The target is a HEPN domain-containing protein from a Candidatus Gottesmanbacteria bacterium, or possibly one domain of it: MNTYIALSSLAMDLDRVSIGLYRKSYKMADRFAEEALKRRREIDGKKVKPYIVKLLGDMERSLKSADNDRKAEDTLMYSTLFQNAALAIK

The starting binder is an antibody Fv: VH: EVQLQQSGVELVRAGSSVKMSCKASGYDITKYQMNWVKQRPGQGLEWIGYNWAKFGVTTYNEKFKGKTTLTVDKSSNTAYMQLRSLTSEDSAVYFCARRGGKGLGHAFAYWGQGTTLTVSS VL: DIQMTQIPSSLSASLGDRVSISCRASQDLFFRLNWYQQKPDGTIKLLIYFADRLYSGVPSRFSGSGSGTDYSLTISNLEQEDIATYFCQQSDSFPWTFGGGTKLEIK

A model of the two together, with the target as the first chain:
Amino acid sequence: MNTYIALSSLAMDLDRVSIGLYRKSYKMADRFAEEALKRRREIDGKKVKPYIVKLLGDMERSLKSADNDRKAEDTLMYSTLFQNAALAIK
Amino acid sequence: EVQLQQSGVELVRAGSSVKMSCKASGYDITKYQMNWVKQRPGQGLEWIGYNWAKFGVTTYNEKFKGKTTLTVDKSSNTAYMQLRSLTSEDSAVYFCARRGGKGLGHAFAYWGQGTTLTVSS
Amino acid sequence: DIQMTQIPSSLSASLGDRVSISCRASQDLFFRLNWYQQKPDGTIKLLIYFADRLYSGVPSRFSGSGSGTDYSLTISNLEQEDIATYFCQQSDSFPWTFGGGTKLEIK
């Protein structure tokens, strides 16, 4: 998987988690969280800047949270940062 | 409480550069992206890009990537947009804008009053 | 880039009327659709975020609806202060893009 495509796909999946949580569509949020974790595994940490590697780990921990309001805000934040990282590689 | 105050009207010659400002009050400017939006007379709105100083990230609409530089000065709580190689196509009103946070997503809840730029030949 | 088609480009209506403005996107926005009002003096304000959520302080006569590629803004019981240009904006994918605007006049 191209790193640009993997980061962009991850960003999209996390945005959909955020949307699902805010709309209380919890099955949607769970589905996109599973997709996000699949995309995360496709990202080679050696091909991104160190701060992105840290954010990937922080994002994974955030997806395990039971606090849906905080998770919805955090997933939007991670979505934005990973989209920025994808654009920087392009 | 959150307010964005933009610099005044600019009248400049073609070929030169201009740097306009957006001073934030009521929050730490580095915490949120500072967006910039262009509106040509009688036309719609175009998103230029943003600077997100907390993360050292600047993101541009590709259309504006050679034209603009977006910066933030933390000490004065002020964002800047520089436009270079000015032409008549750059004559417009330019807005700074910040997303609302707190579940508003990327919606721009706070807007500056706009800076009118006129480029003379 | 996501193209945003906003219809109509201009609209004339009477005080007390109900009007609707259409915004169509070239791809699914997943509710990342916002509406803004620009008053004649140039000031811009957020009205609706997340397709159908009313921003704080905005009169309840404003409402948003839609999903996928098709969204709308409805203004009920038009008032004089509603004279403005209205813009939809997608915030799903960079670059964020706006509709062409709808200029509302009251006669």
């Amino acid at each position: 998987m191209n790193t640009y495509i993997a980061l962009s796909s991850l960003a999209m999946d996390l945005d959909r988690v955020s949307i699902g949580l805010y709309r209380k569509s919890y099955k949607m949020a769970d589905r996109f969280a599973e997709e996000a974790l699949k995309r995360r595994r496709e990202i080679d940490g050696k091909k991104v800047k160190p701060y992105i590697v840290k954010l990937l780990g922080d994002m994974e921990r955030s997806l395990k949270s039971a606090d849906n309001d905080r998770k919805a805000e955090d997933t939007l934040m991670y979505s934005t940062l990973f989209q920025n990282a994808a654009l920087a590689i392009k | 409480e959150v307010q964005l105050q933009q610099s005044g009207v600019e009248l400049v010659r073609a070929g030169s550069s201009v740097k306009m400002s957006c001073k934030a009050s009521g929050y730490d400017i580095t915490k949120y992206q500072m967006n910039w939006v262009k509106q040509r007379p009688g036309q719609g709105l175009e998103w230029i890009g943003y600077n997100w100083a907390k993360f050292g990230v600047t993101t541009y609409n590709e259309k504006f990537k050679g034209k603009t530089t977006l910066t933030v000065d933390k000490s004065s709580n002020t964002a800047y947009m520089q436009l270079r190689s000015l032409t008549s196509e750059d004559s417009a009103v330019y807005f700074c804008a910040r997303r609302g946070g707190k579940g508003l997503g990327h919606a721009f809840a706070y807007w500056g009053q706009g800076t009118t730029l006129t480029v003379s030949s | 880039d996501i193209q945003m088609t906003q219809i109509p480009s201009s609209l004339s209506a009477s005080l007390g009327d109900r009007v609707s403005i259409s915004c169509r996107a070239s791809q699914d926005l997943f509710f990342r659709l916002n509406w803004y009002q620009q008053k004649p003096d140039g000031t811009i304000k957020l009205l609706i975020y997340f397709a159908d959520r009313l921003y704080s302080g905005v009169p309840s006569r404003f409402s948003g609806s839609g999903s996928g590629t098709d969204y709308s803004l409805t203004i009920s019981n038009l008032e004089q202060e509603d004279i403005a240009t209205y813009f939809c904006q997608q915030s799903d994918s960079f670059p964020w893009t706006f509709g062409g605007g709808t200029k509302l006049e009251i006669k």

The site is helical. A largely charged side includes target D15, R16 and R23, with I19 and Y22 among them. Another stretch runs from acidic target D69 and E73 into a mix of hydrophobic and polar residues, including L76, T80, L81, Q83 and N84. Initially, light-chain CDR-L1 and CDR-L2 face the first side, and heavy-chain CDR-H2 and CDR-H3 face the second.

Numbering is sequential along each chain. All structures and binding effects here come from computed models of the complex, not from measurement.

## Step 1: Light-chain F30Y

Light-chain F30Y sends computed binding sharply down. The original phenylalanine rests against target R16, while the variant cannot be placed reliably on the target. Tyrosine keeps the ring and adds only a hydroxyl, so the contacts do not explain so large a loss. The starting design remains the running best.

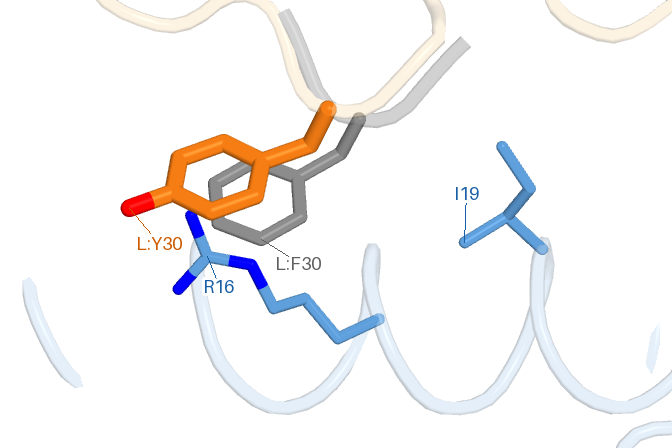
Light-chain F30Y beside target R16 and I19, with the old side chain gray, the new one orange and target residues blue. The close-ups each come from a single predicted structure, whose polar contacts are dashed; the text goes by what most predictions agree on, which may be fewer bonds.

## Step 2: Heavy-chain V57A

Heavy-chain V57A is predicted to be very harmful and is dropped. Valine sits against target N84, which also takes hydrogen bonds from heavy-chain Y50 and T59. Alanine may be too short to support this CDR-H2 cluster, though its modelled complex is too uncertain to confirm that.

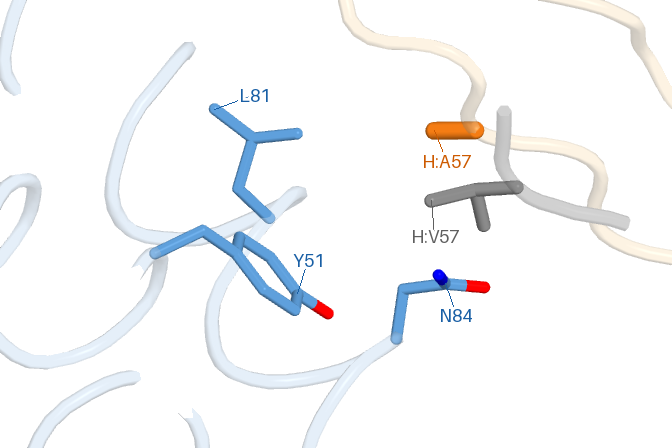
Heavy-chain V57A with target Y51, L81 and N84.

## Step 3: Light-chain R32P

With light-chain R32P, predicted affinity decreases steeply, and the swap is discarded. The CDR-L1 arginine forms a salt bridge with target D15 and lies against I19. No dependable binding geometry emerges for proline, which removes the charge and may also distort the loop.

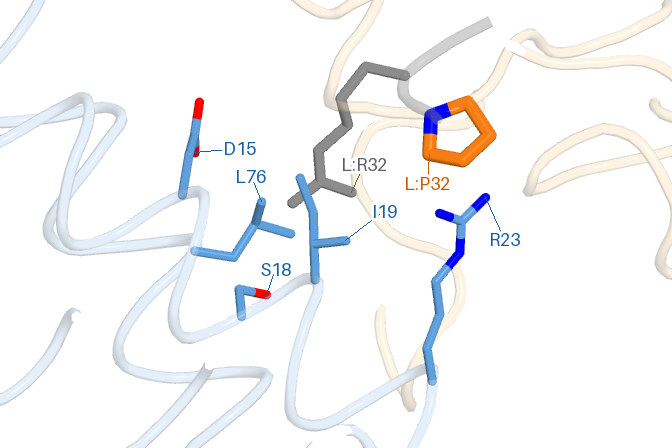
Light-chain R32P near target D15, S18, I19, R23 and L76.

## Step 4: Heavy-chain G103Y and G105T

Pairing heavy-chain G103Y with G105T takes computed binding far down, so neither is kept. In CDR-H3, the G103 backbone hydrogen-bonds to target E73, and G105 just grazes target L76. The variant's placement is uncertain. Larger residues could crowd the loop or restrict its shape, but either swap might be responsible.

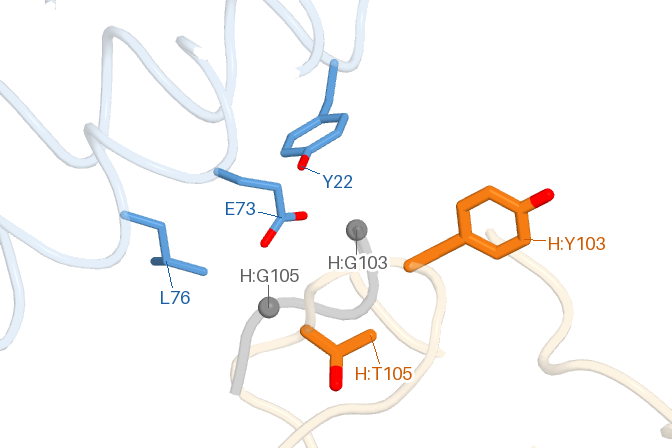
Heavy-chain G103Y and G105T overlaid on the earlier pose, with target Y22, E73 and L76.

## Step 5: Heavy-chain W52L

Predicted affinity decreases greatly with heavy-chain W52L, leaving the starting design in place. The CDR-H2 tryptophan covers target T80 and L81, whereas leucine yields no trustworthy complex. Since leucine is also hydrophobic, the breadth of the ring probably matters here.

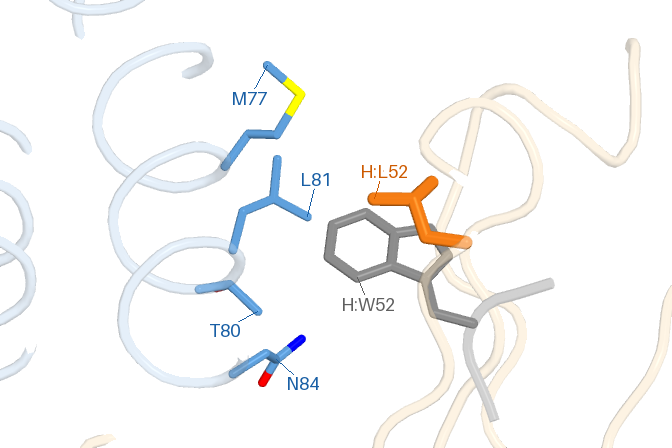
Heavy-chain W52L facing target M77, T80, L81 and N84.

## Step 6: Heavy-chain F55W and G103R

Together, heavy-chain F55W and G103R are predicted to be helpful, and both enter the running best. Tryptophan retains the phenylalanine's contact with target L81 and extends to target L55, covering more hydrophobic surface. Arginine trades the backbone hydrogen bond to target E73 for a salt bridge with D69 and contact with Y22. Both changes are plausible gains, and this step cannot divide the credit.

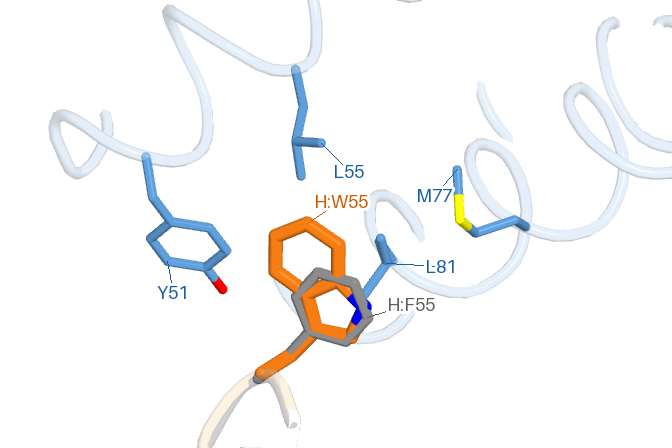
Heavy-chain F55W among target Y51, L55, M77 and L81.

## Step 7: Heavy-chain W55Q and light-chain R53L

When heavy-chain W55Q joins light-chain R53L, computed binding goes down heavily, and the pair is rejected. Leucine removes a positive charge close to target R23, which might ease repulsion. Glutamine, however, replaces the ring on target L55 and L81 with a polar amide. That seems the likelier cost, but the swaps are not separated and the new contacts are unresolved.

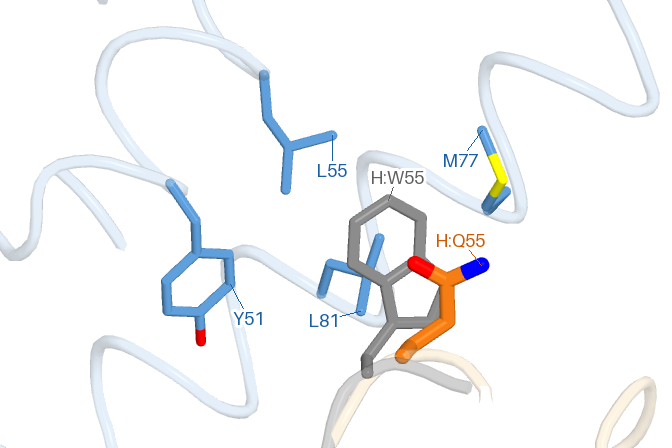
Heavy-chain W55Q overlaid on the earlier pose, with target Y51, L55, M77 and L81.

## Step 8: Heavy-chain K102Y and H106A

The combination of heavy-chain K102Y and H106A is predicted to be severely harmful and is set aside. The lysine only brushes target E73, but the histidine contacts target L76 and hydrogen-bonds to T80. Alanine's side chain has neither that reach nor that polarity, making it the more obvious suspect, although no reliable model of the variant shows this.

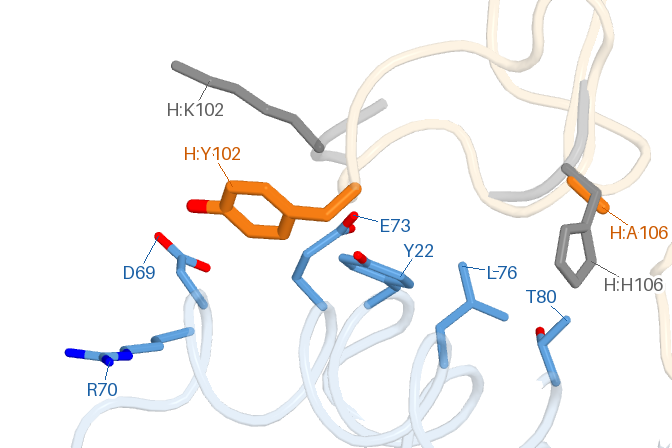
Heavy-chain K102Y and H106A with target Y22, D69, R70, E73, L76 and T80.

## Step 9: Heavy-chain H106R

Heavy-chain H106R increases predicted affinity and joins the running best. Arginine preserves the histidine's contact with target L76 and hydrogen bond to T80. It adds a salt bridge with target D15 and a hydrogen bond to S79. Its long chain and charged, branched tip appear well suited to passing a hydrophobic residue and reaching polar partners beyond it.

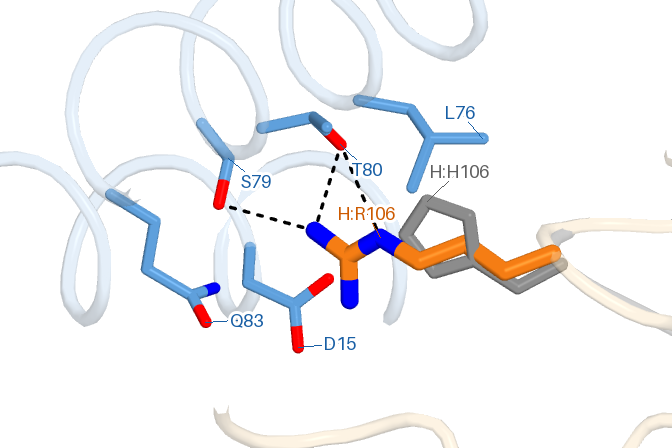
Heavy-chain H106R beside target D15, L76, S79, T80 and Q83.

## Step 10: Heavy-chain W52V and light-chain F30Y

Heavy-chain W52V with light-chain F30Y brings a large decrease in predicted affinity, and neither is retained. The tryptophan now spans target M77, T80 and L81, while the phenylalanine still meets target R16. The variant has no convincing placement. Valine probably covers too little surface, echoing step 5, but light-chain F30Y may also contribute.

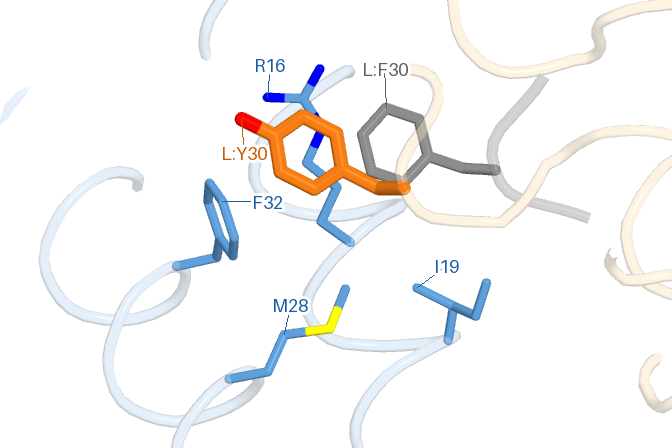
Light-chain F30Y near target R16, I19, M28 and F32.

## Step 11: Heavy-chain R103N and R106I

With heavy-chain R103N and R106I, computed binding goes far down, so both arginines stay. The swaps remove the charges paired with target D69 and D15, and isoleucine's side chain cannot hydrogen-bond to target S79 or T80. Lost polar pairing is a reasonable explanation, though the resulting complex is too uncertain to inspect.

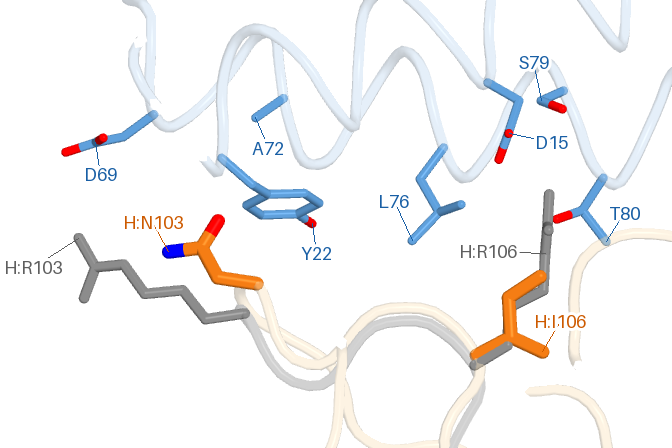
Heavy-chain R103N and R106I with target D15, Y22, D69, L76, S79 and T80.

## Step 12: Light-chain F30Y and F94L

Light-chain F30Y and F94L together are predicted to be harmless, but bring no clear gain and are not adopted. Tyrosine stays against target R16 and adds a hydrogen bond to it. In CDR-L3, leucine loses target N84 but keeps contact with Q83 and L87, along with the backbone hydrogen bond to Q83. Given step 1, the effect of light-chain F30Y seems to depend on the surrounding design.

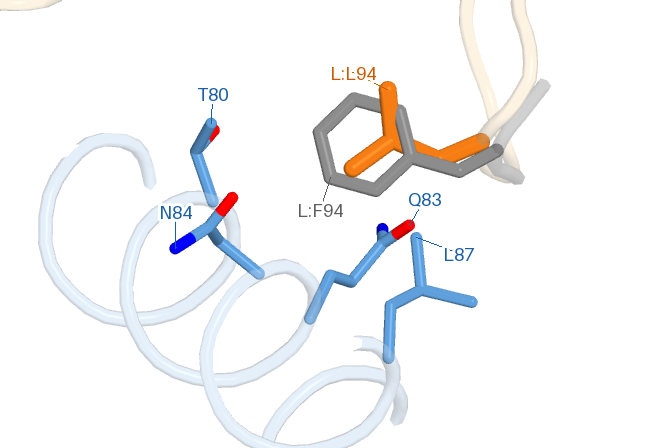
Light-chain F94L alongside target T80, Q83, N84 and L87.

## Step 13: Heavy-chain R99V and light-chain D52Y

Combining heavy-chain R99V and light-chain D52Y decreases predicted affinity sharply, and the running best stands. The arginine's salt bridge with target E73 disappears, and valine finds no lasting contact. Tyrosine hydrogen-bonds to target R23, which the aspartate only skims in the running best, and light-chain R32 gains contact with target L76. The lost bridge may outweigh these additions, though neither swap is tested alone.

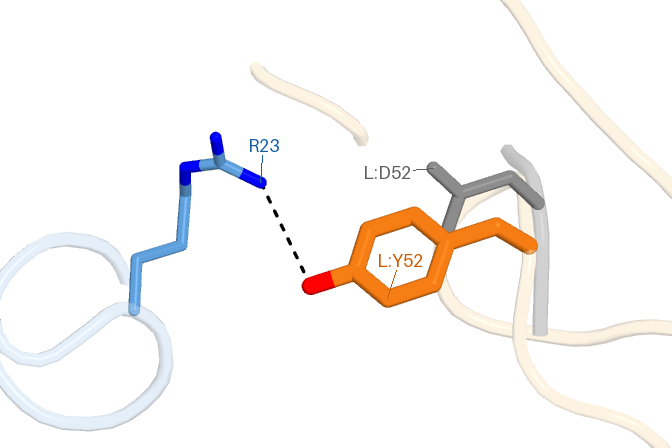
Light-chain D52Y next to target R23.

## Step 14: Heavy-chain R103S

On its own, heavy-chain R103S is predicted to be very harmful and is not kept. Serine still touches target Y22, but the salt bridge with D69 is gone. This suggests that contact with target Y22 is not enough, and that the arginine's value lies largely in its charge and reach.

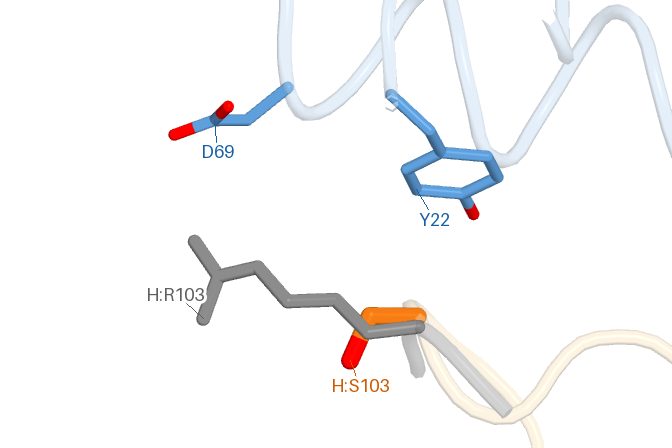
Heavy-chain R103S with target Y22 and D69.

## Step 15: Heavy-chain R103G and light-chain D92S

With heavy-chain R103G and light-chain D92S, computed binding goes up, and both are carried forward. The restored glycine gives up target Y22 and D69 but recovers its backbone hydrogen bond to E73, which serine did not make in step 14.

Light-chain D92 has a salt bridge with target R16 but also sits near the like-charged target D15. Serine removes both interactions and hydrogen-bonds through its backbone to target Q83. Relief of repulsion may contribute, but the gain belongs to the pair.

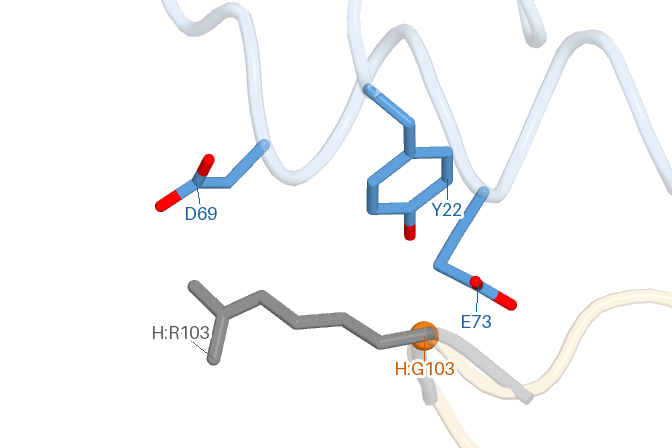
Heavy-chain R103G near target Y22, D69 and E73.

## Step 16: Heavy-chain W55Y and light-chain R32V

Heavy-chain W55Y plus light-chain R32V greatly decreases predicted affinity, so both are discarded. Tyrosine maintains contact with target L55 and L81, and valine with target I19. What disappears is the light-chain salt bridge to target D15 and, elsewhere, the contact between heavy-chain K102 and target E73. The missing bridge is a likely cause, consistent with step 3, though the smaller ring may matter too.

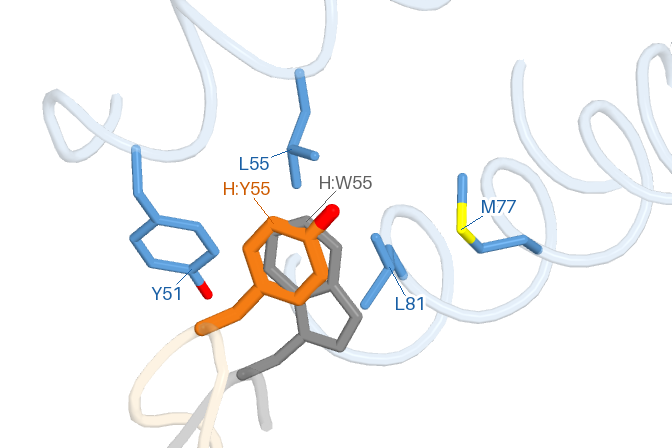
Heavy-chain W55Y among target Y51, L55, M77 and L81.

## Step 17: Heavy-chain G103D

Heavy-chain G103D takes computed binding down, and glycine stays. Aspartate rests on target Y22, as light-chain R53 now does, but the backbone hydrogen bond to target E73 is lost. Again, touching that tyrosine seems a poor substitute. A negative charge may also be unwelcome in a loop facing target D69 and E73.

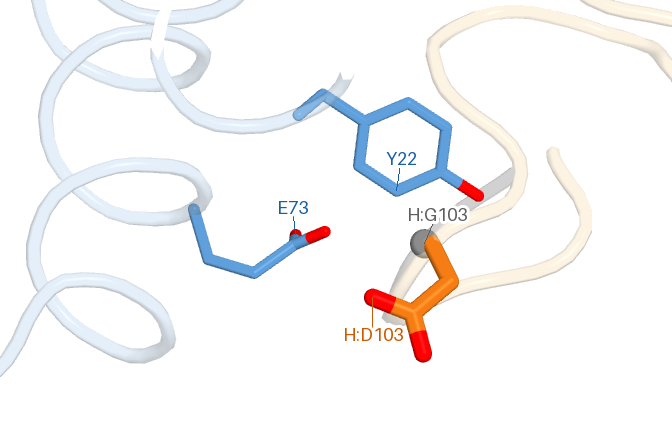
Heavy-chain G103D beside target Y22 and E73.

## Step 18: Heavy-chain Y50W and R106K

Heavy-chain Y50W and R106K are jointly predicted to be harmful and are not adopted. Tryptophan lies against target T80 and N84 but lacks the tyrosine's hydrogen bond to N84. Lysine preserves the salt bridge with target D15 and contact with L76, yet loses the hydrogen bonds to S79 and T80. Lost hydrogen bonding at either position could explain the decline.

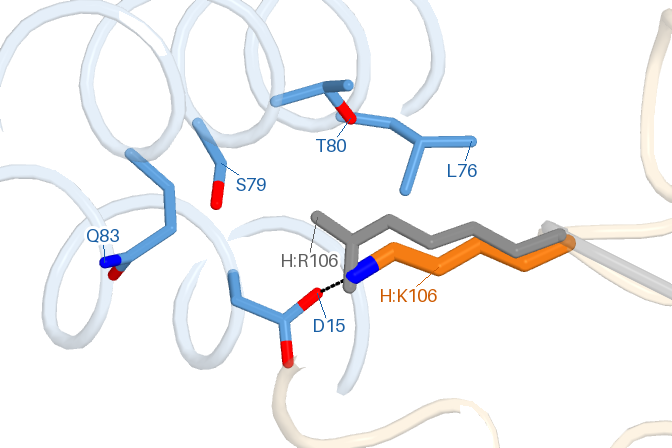
Heavy-chain R106K with target D15, L76, S79, T80 and Q83.

## The resulting design

The overall best is the design from step 15: VH: EVQLQQSGVELVRAGSSVKMSCKASGYDITKYQMNWVKQRPGQGLEWIGYNWAKWGVTTYNEKFKGKTTLTVDKSSNTAYMQLRSLTSEDSAVYFCARRGGKGLGRAFAYWGQGTTLTVSS VL: DIQMTQIPSSLSASLGDRVSISCRASQDLFFRLNWYQQKPDGTIKLLIYFADRLYSGVPSRFSGSGSGTDYSLTISNLEQEDIATYFCQQSSSFPWTFGGGTKLEIK

It carries heavy-chain F55W and H106R and light-chain D92S, with heavy-chain position 103 back at glycine. Its predicted binding is far better than that of the start, and its interface is modelled with confidence.

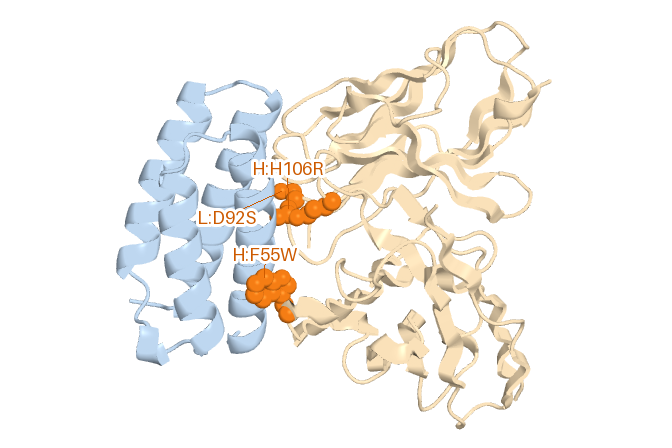
The whole final complex, with the target pale blue, the binder pale orange and side chains that differ from the start as orange spheres.

## What this target wants

The predictions favor positive charges facing the target's acidic residues: heavy-chain R106 and light-chain R32 at target D15, and heavy-chain R99 at target E73. Heavy-chain R106, which also hydrogen-bonds to target S79 and T80, has the clearest support because its gain comes from a single swap.

On the hydrophobic patch at target L55, M77 and L81, they favor broad aromatic rings, namely heavy-chain W52 and W55. Heavy-chain Y50 and T59 supply hydrogen bonds to target N84, with heavy-chain V57 packed alongside. Light-chain F30, F31 and F50 cover the area around target R16, I19 and R23, though the latter two are untested. Light-chain position 94 appears to accept phenylalanine or leucine, and neutral serine appears to suit light-chain position 92, both on evidence from paired swaps.

Heavy-chain position 103 fares best as glycine bonding to target E73 or arginine reaching target D69. The predictions argue against serine or aspartate there, against shrinking heavy-chain W52 or V57, and against giving up the salt bridges to target D15 and E73, even when new contacts appear elsewhere.